Designing a nanobody against a bacterial nucleotide hydrolase

The target is a bacterial putative 2'-deoxynucleoside 5'-phosphate N-hydrolase 1.

Target sequence: MDIYFAGSIRGGRDDKENYKRIIEQLKQHGTVLTEHIGSESLTSDGQTELSEQKIYQQDTDWIRQADIVIAEVTQASLGVGYELGFAEALGKRVVCLFNTESEKSLSAMIRGNDYIEVIDYQNIDQTPGILEDIFKDHS

Starting nanobody, numbered sequentially rather than by an antibody scheme: QLQLVESGGGLVQAGGSMRLSCAASGFKFFREMGWHRQAPGKQRELVAKIVGLFIDYDDSVKGRFTISRDNTKNTVYLQMNSLKVEDTAVYYCAATRKYYGVPTTYWGQGTQVTVSS

In silico complex, binder last:
Amino acid sequence: MDIYFAGSIRGGRDDKENYKRIIEQLKQHGTVLTEHIGSESLTSDGQTELSEQKIYQQDTDWIRQADIVIAEVTQASLGVGYELGFAEALGKRVVCLFNTESEKSLSAMIRGNDYIEVIDYQNIDQTPGILEDIFKDHS
Amino acid sequence: QLQLVESGGGLVQAGGSMRLSCAASGFKFFREMGWHRQAPGKQRELVAKIVGLFIDYDDSVKGRFTISRDNTKNTVYLQMNSLKVEDTAVYYCAATRKYYGVPTTYWGQGTQVTVSS
Repeated sequence: MDIYFAGSIRGGRDDKENYKRIIEQLKQHGTVLTEHIGSESLTSDGQTELSEQKIYQQDTDWIRQADIVIAEVTQASLGVGYELGFAEALGKRVVCLFNTESEKSLSAMIRGNDYIEVIDYQNIDQTPGILEDIFKDHS
Repeated sequence: QLQLVESGGGLVQAGGSMRLSCAASGFKFFREMGWHRQAPGKQRELVAKIVGLFIDYDDSVKGRFTISRDNTKNTVYLQMNSLKVEDTAVYYCAATRKYYGVPTTYWGQGTQVTVSS
């Protein structure tokens, strides 16, 4: 099971910690293609110094490879929104996690799209159970 | 456990309309859903399918048939307009899921569509 995780890199400290926790939970269900996104630093392999063309190509190649796309969408991101649309066009299963205890609202382009499975949560401690339910299908 | 249940078939006059539906259960997600048909003495052939944002129609039905999908109900529909006698066939719902890179297609039992002149 190849998993693409999408999350905003411009989120605050709490967002980064939540992404890291979700990525570690996802590793129990498969190979996470983007496992480094929860990190505060991406300098170990020069990732942050890649050209924009290489970043786009790498991320879209990973989405093509993935069996499922899991996104944390509480923090709005144009990049994540693009990745979700790209994944849908390819017929990938797309599941979005949204924190309803945030003071943010989810775009109608995501919440109103019946192709995308949106799962609301209130506390990060709920995500292990949410992911177990997602991966019971193994689709 | 896994079931595809077609409904909506029957007898219709040429030029008429009919809508087929197929509800899938047992899994939350199918990458591909669609319709095939088999006329007497012929092989089963694709009618229409949906994969993500892409829809594919057989040339013989293009412009007359419309496939749609309700992802919240895991249901696929085939709206058939301007029906012709040559559309007479058993129509089968098909759904495909991928498990660790192995695509598997599941079939319904079929529903008869008969178009009379």

Every structure here, and every gain, loss or tie, is computed rather than measured.

What happens when the nanobody's CDR3 takes the edit Y99I? Predicted affinity rises, and the variant becomes the baseline, the best design so far and the one that the next step edits. The tyrosine lies against the target's H138, whereas the smaller isoleucine only grazes it. Less contact does not by itself explain an improvement, so the cause stays open.

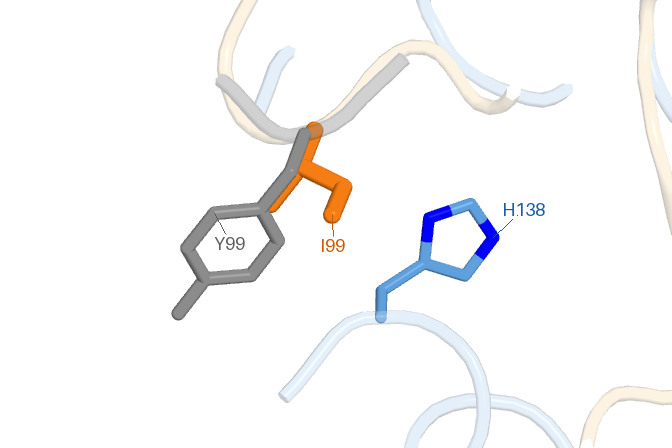
Y99I beside the target's H138, with the old side chain in gray, the new one in orange and target residues in blue. The close-ups each come from a single predicted structure, whose polar contacts are dashed; only those that persist from model to model count as bonds in the text.

How do G52S and L53R in CDR2 fare together with R97Y in CDR3? They bring a large predicted loss, and the baseline stays. In the baseline, G52 skims the target's E88, A89 and G91, L53 rests against the helix residues E88 and A89, and R97 donates a hydrogen bond to the backbone of the target's D137. The variant cannot be placed on the target with confidence, so its contacts are unknown. Crowding in CDR2 and removal of the arginine are both plausible causes, and this step cannot separate them.

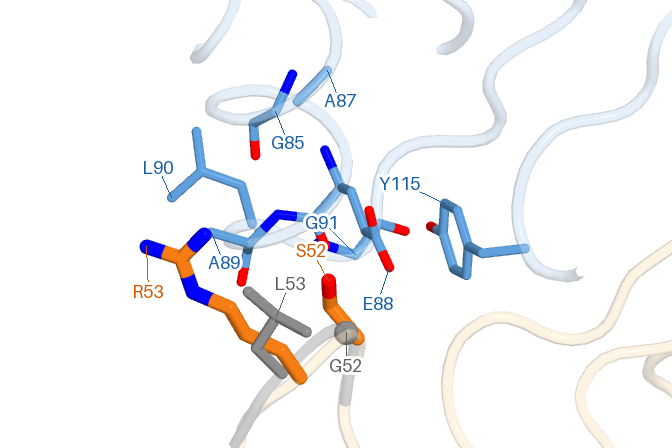
L53R and G52S laid onto the baseline's pose, with target residues including E88, A89, G91 and Y115.

What if position 97 changes alone, with R97H? The modelled interaction gets far weaker, and the edit is dropped. No reliable complex emerges. Histidine is shorter than arginine and mostly uncharged, so it probably cannot replace a long, positive side chain that reaches the backbone of the target's acidic D137.

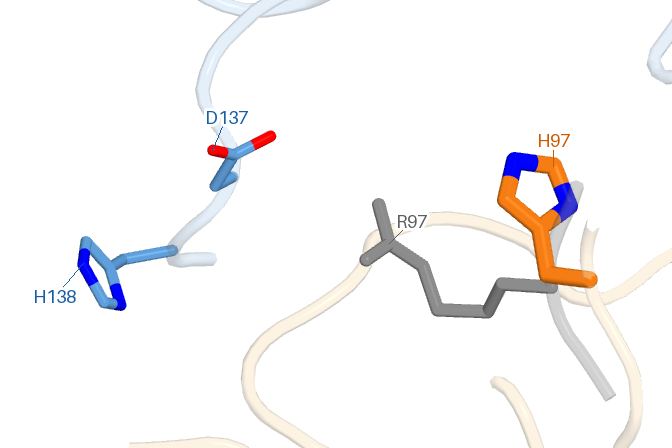
R97H with the target's D137 and H138.

Does Y100S, further along CDR3, make a difference? It is predicted to boost binding, and S100 joins I99 in the baseline. The tyrosine leans on the target's M1. Serine instead forms a hydrogen bond to the backbone of M1, while its own backbone bonds to the target's D67. A smaller residue may let the loop settle close enough for these polar contacts.

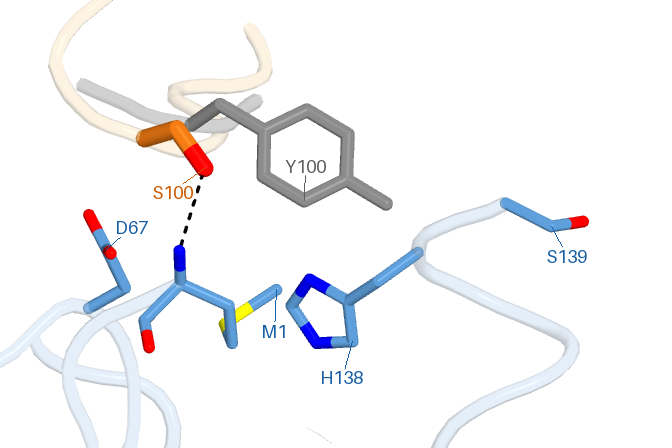
Y100S with the target's M1, D67, H138 and S139.

What comes of combining R31N in CDR1 with I99Y and S100G in CDR3? The result is a predicted gain, and all three edits are carried forward. R31 hydrogen-bonds to the backbone of the target's L90, but holds a positive charge near the target's K92. The neutral asparagine bonds to the backbone of neighbouring G91, plausibly keeping an anchor while removing the repulsion.

In CDR3, I99 by now rests against the target's H138, and the restored tyrosine lies against M1 instead. G100 gives up the serine's hydrogen bonds and only brushes D67. Elsewhere, the binder's K28 gains a hydrogen bond to the backbone of the target's D133, and the backbone of the binder's F29 loses one to D137. With so much moving at once, no single edit can take the credit.

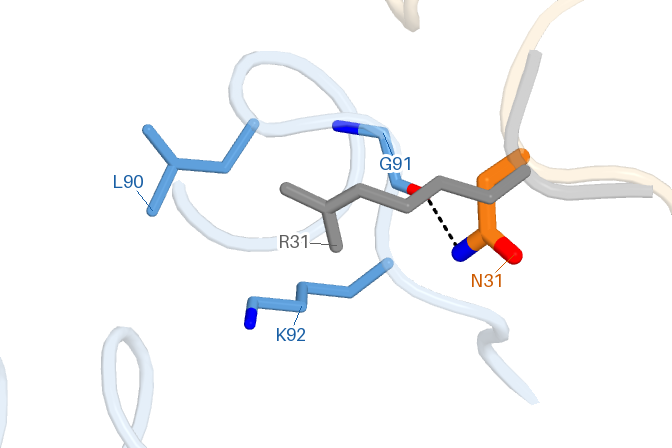
R31N with the target's L90, G91 and K92.

Where do G52D and L53V in CDR2, along with Y99E in CDR3, take the design? Predicted affinity falls steeply, so none is kept. The variant has no dependable placement on the target. Aspartate would put a negative charge near the target's E88, valine would shorten the side chain that covers E88 and A89, and glutamate would replace the ring lying against M1 with a charge. Any of these could contribute.

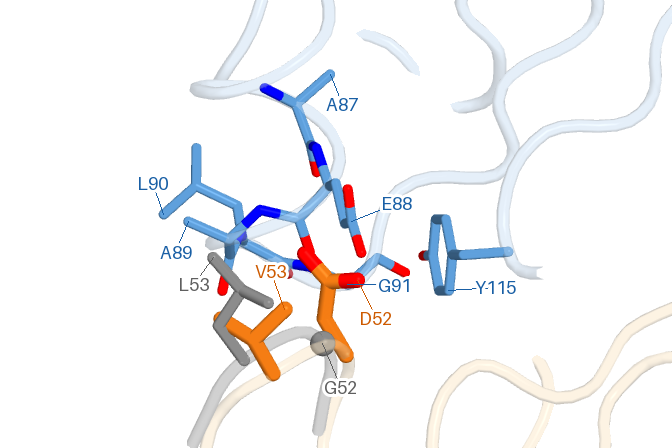
L53V and G52D laid onto the baseline's pose, with target residues including E88, A89, G91 and Y115.

How does the design respond to F27I in CDR1? Predicted binding is about the same, and the baseline keeps F27. The phenylalanine rests against the target's D137, while isoleucine finds no lasting contact, and the bond from the binder's K28 to the target's D133 also disappears. Neither contact seems to contribute much.

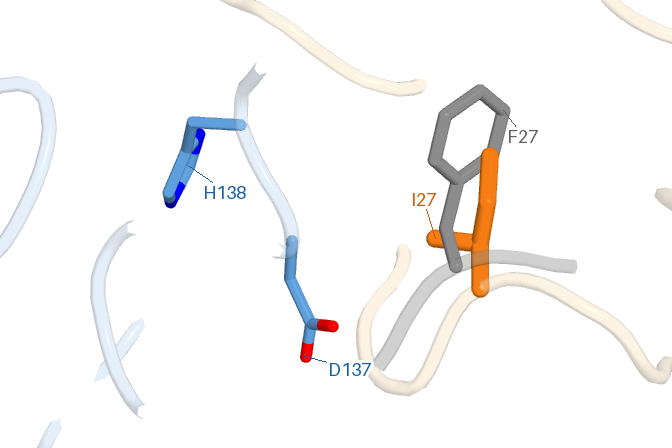
F27I with the target's D137 and H138.

And what of Y99L in CDR3? The modelled interaction hardly changes in strength, so Y99 stays. Leucine keeps the contact with the target's M1 and adds one with D67, while the binder's K28 again loses its bond to D133. An aliphatic side chain appears to suit the nonpolar methionine about as well as an aromatic ring does.

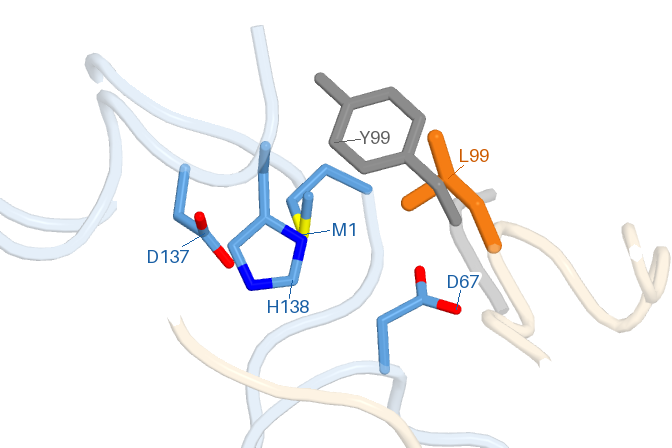
Y99L with the target's M1, D67, D137 and H138.

What does L53E do in CDR2? This edit is predicted to diminish binding greatly, and it is set aside. Leucine lies against both E88 and A89 of the target. Glutamate still meets A89, but brings its negative charge close to that of E88, so repulsion in place of a nonpolar contact is the likely cause. A new contact between the binder's Y99 and the target's H138 does not make up for it.

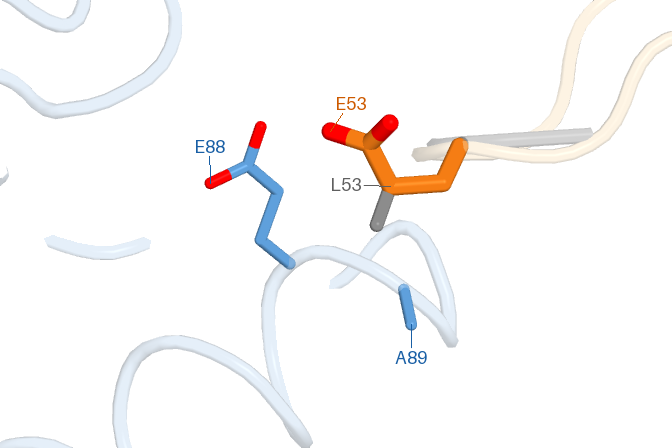
L53E with the target's E88 and A89.

Suppose each CDR takes one edit, with F29I, G52Y and Y99F: what follows? The variant is predicted to bind far more weakly, leaving the baseline as it is. Its position on the target is too uncertain to read contacts from. In the baseline, F29 lies against the target's K92, R93 and Y115, a surface that a branched isoleucine may cover less well than a flat ring. Tyrosine at 52 adds bulk where glycine already skims the target, and Y99F removes a hydroxyl from the ring beside M1. The blame cannot be divided among them.

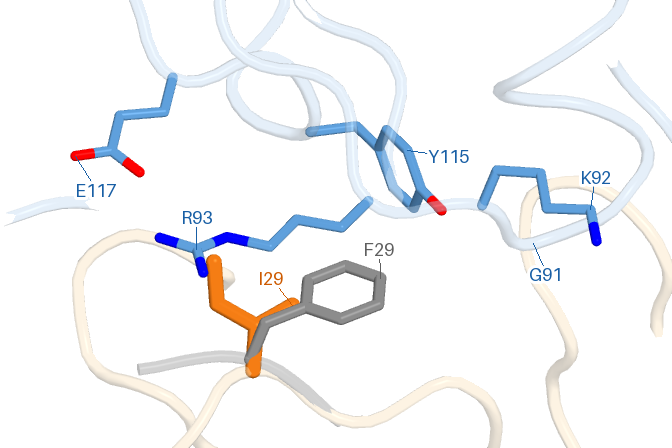
F29I laid onto the baseline's pose, with the target's G91, K92, R93, Y115 and E117.

Back in CDR1, what is the effect of F27D? Predicted affinity falls, and F27 remains. Like isoleucine before it, aspartate loses the contact with the target's D137, and the binder's K28 loses its bond to D133. Since F27I sheds the same contacts at no clear cost, they do not explain the difference. One possibility is that a negative charge is unwelcome on a loop facing the target's acidic D133 and D137.

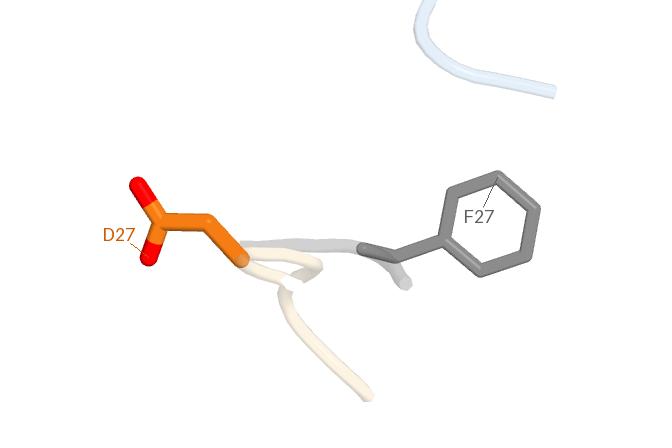
F27D with the old binder laid onto the new pose, where no target residue is close enough to be drawn.

How does N31G, in the same loop, turn out? The modelled interaction gets weaker, so the baseline retains N31. Glycine has no side chain to bond to the backbone of the target's G91 and makes only glancing contact there. The binder's R97 gains a hydrogen bond to the target's H138 and Y99 gains contact with the same residue, while K28 loses its bond to D133. This suggests that the asparagine's hydrogen bond is useful, though a more flexible loop could also play a part.

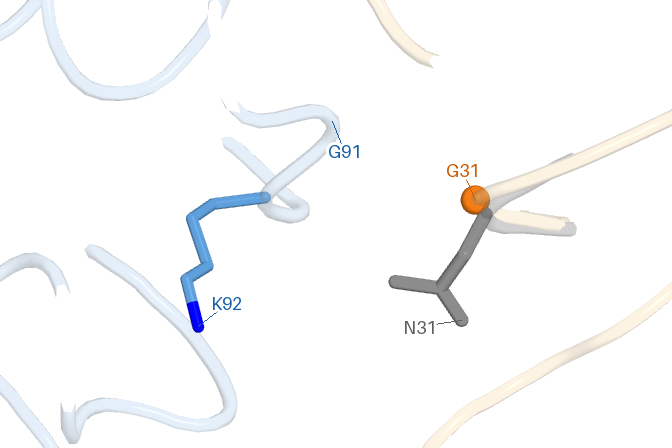
N31G with the target's G91 and K92.

What about F29W, also in CDR1? It produces a large predicted loss and is not kept. The phenylalanine fits against the target's K92, R93 and Y115, but with tryptophan no trustworthy arrangement of the two proteins is found. Being aromatic is evidently not enough, and the larger double ring may simply not fit this site.

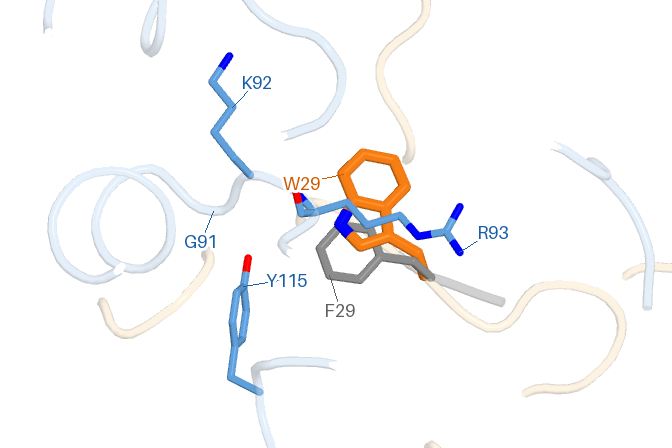
F29W laid onto the baseline's pose, with the target's G91, K92, R93 and Y115.

What do N31P in CDR1, F54I in CDR2 and Y99V in CDR3 add up to? Together they are predicted to diminish binding sharply, and the baseline stands. Proline lacks the asparagine's hydrogen bond and only grazes the target's G91. Isoleucine scarcely reaches the target's A89, where F54 rests, and valine has no consistent partner in place of the tyrosine's contact with M1. The interface thins in three places at once, and the share of each is unknown.

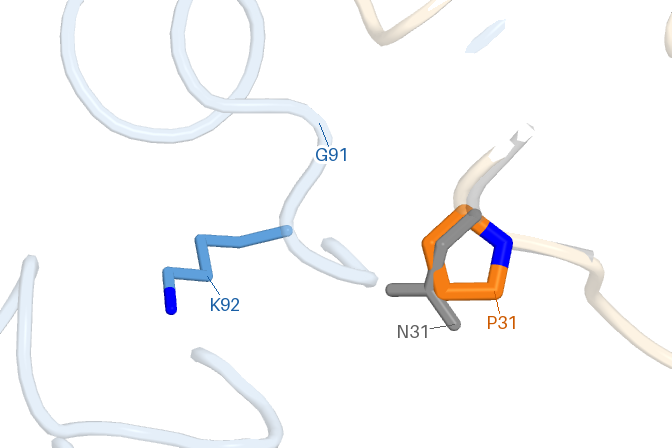
N31P with the target's G91 and K92.

How does the nanobody do with F29L and N31A in CDR1 plus G100Y in CDR3? It is predicted to bind much more weakly, and these edits are discarded. No convincing complex is modelled, so only the old contacts offer clues. Leucine removes the ring that meets the target's K92, R93 and Y115, alanine cannot make the side-chain bond to G91, and tyrosine returns bulk to a spot near D67. Each is a reasonable suspect, but none is tested alone here.

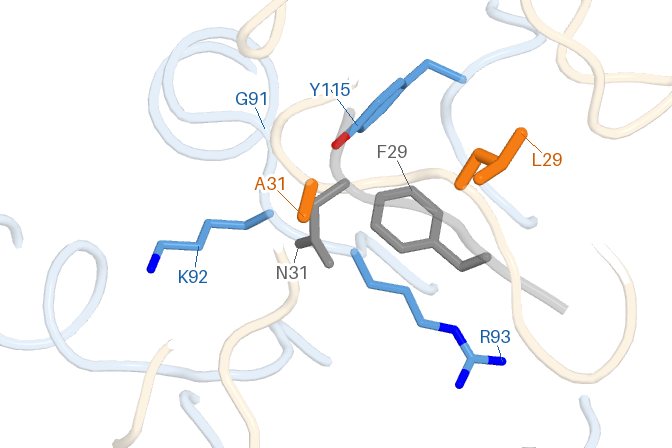
F29L and N31A with the target's G91, K92, R93 and Y115.

The best design overall is the baseline set at the fifth step, which is predicted to bind far more tightly than the start. It differs from the start by R31N and Y100G, since position 99 has returned to tyrosine, and its interface is modelled with moderate confidence.

Final nanobody: QLQLVESGGGLVQAGGSMRLSCAASGFKFFNEMGWHRQAPGKQRELVAKIVGLFIDYDDSVKGRFTISRDNTKNTVYLQMNSLKVEDTAVYYCAATRKYGGVPTTYWGQGTQVTVSS

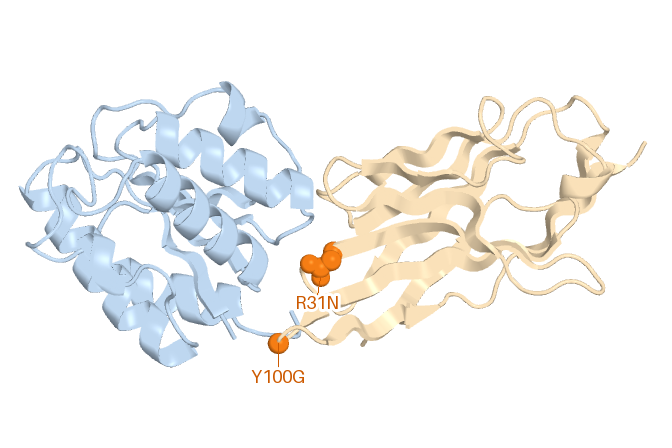
The final complex, with the target in pale blue, the binder in pale orange and the side chains that differ from the start as orange spheres.

For this target, the predictions favor an anchor in each CDR: phenylalanine at 29 against the target's K92, R93 and Y115, a nonpolar leucine at 53 against E88 and A89, and arginine at 97, which forms a salt bridge with D137 in the final model. They also favor a neutral hydrogen-bonding side chain at 31, facing the backbone of the target's G91, and a small residue at 100, beside the backbone bond from the binder's G101 to the target's D67. The binder's F54 meets the target's A89, and its framework residues N71 and T72 meet D114, though no step isolates their worth. Positions 27 and 99 are more forgiving, each accepting an aliphatic side chain in place of its ring.

The predictions disfavor acidic residues at binder positions 53 and 27, which face acidic parts of the target, as well as tryptophan at 29, histidine at 97 and glycine at 31. Glycine is the cautious choice at 52, since every variant that replaces it shows a large predicted loss, although always in the company of other edits.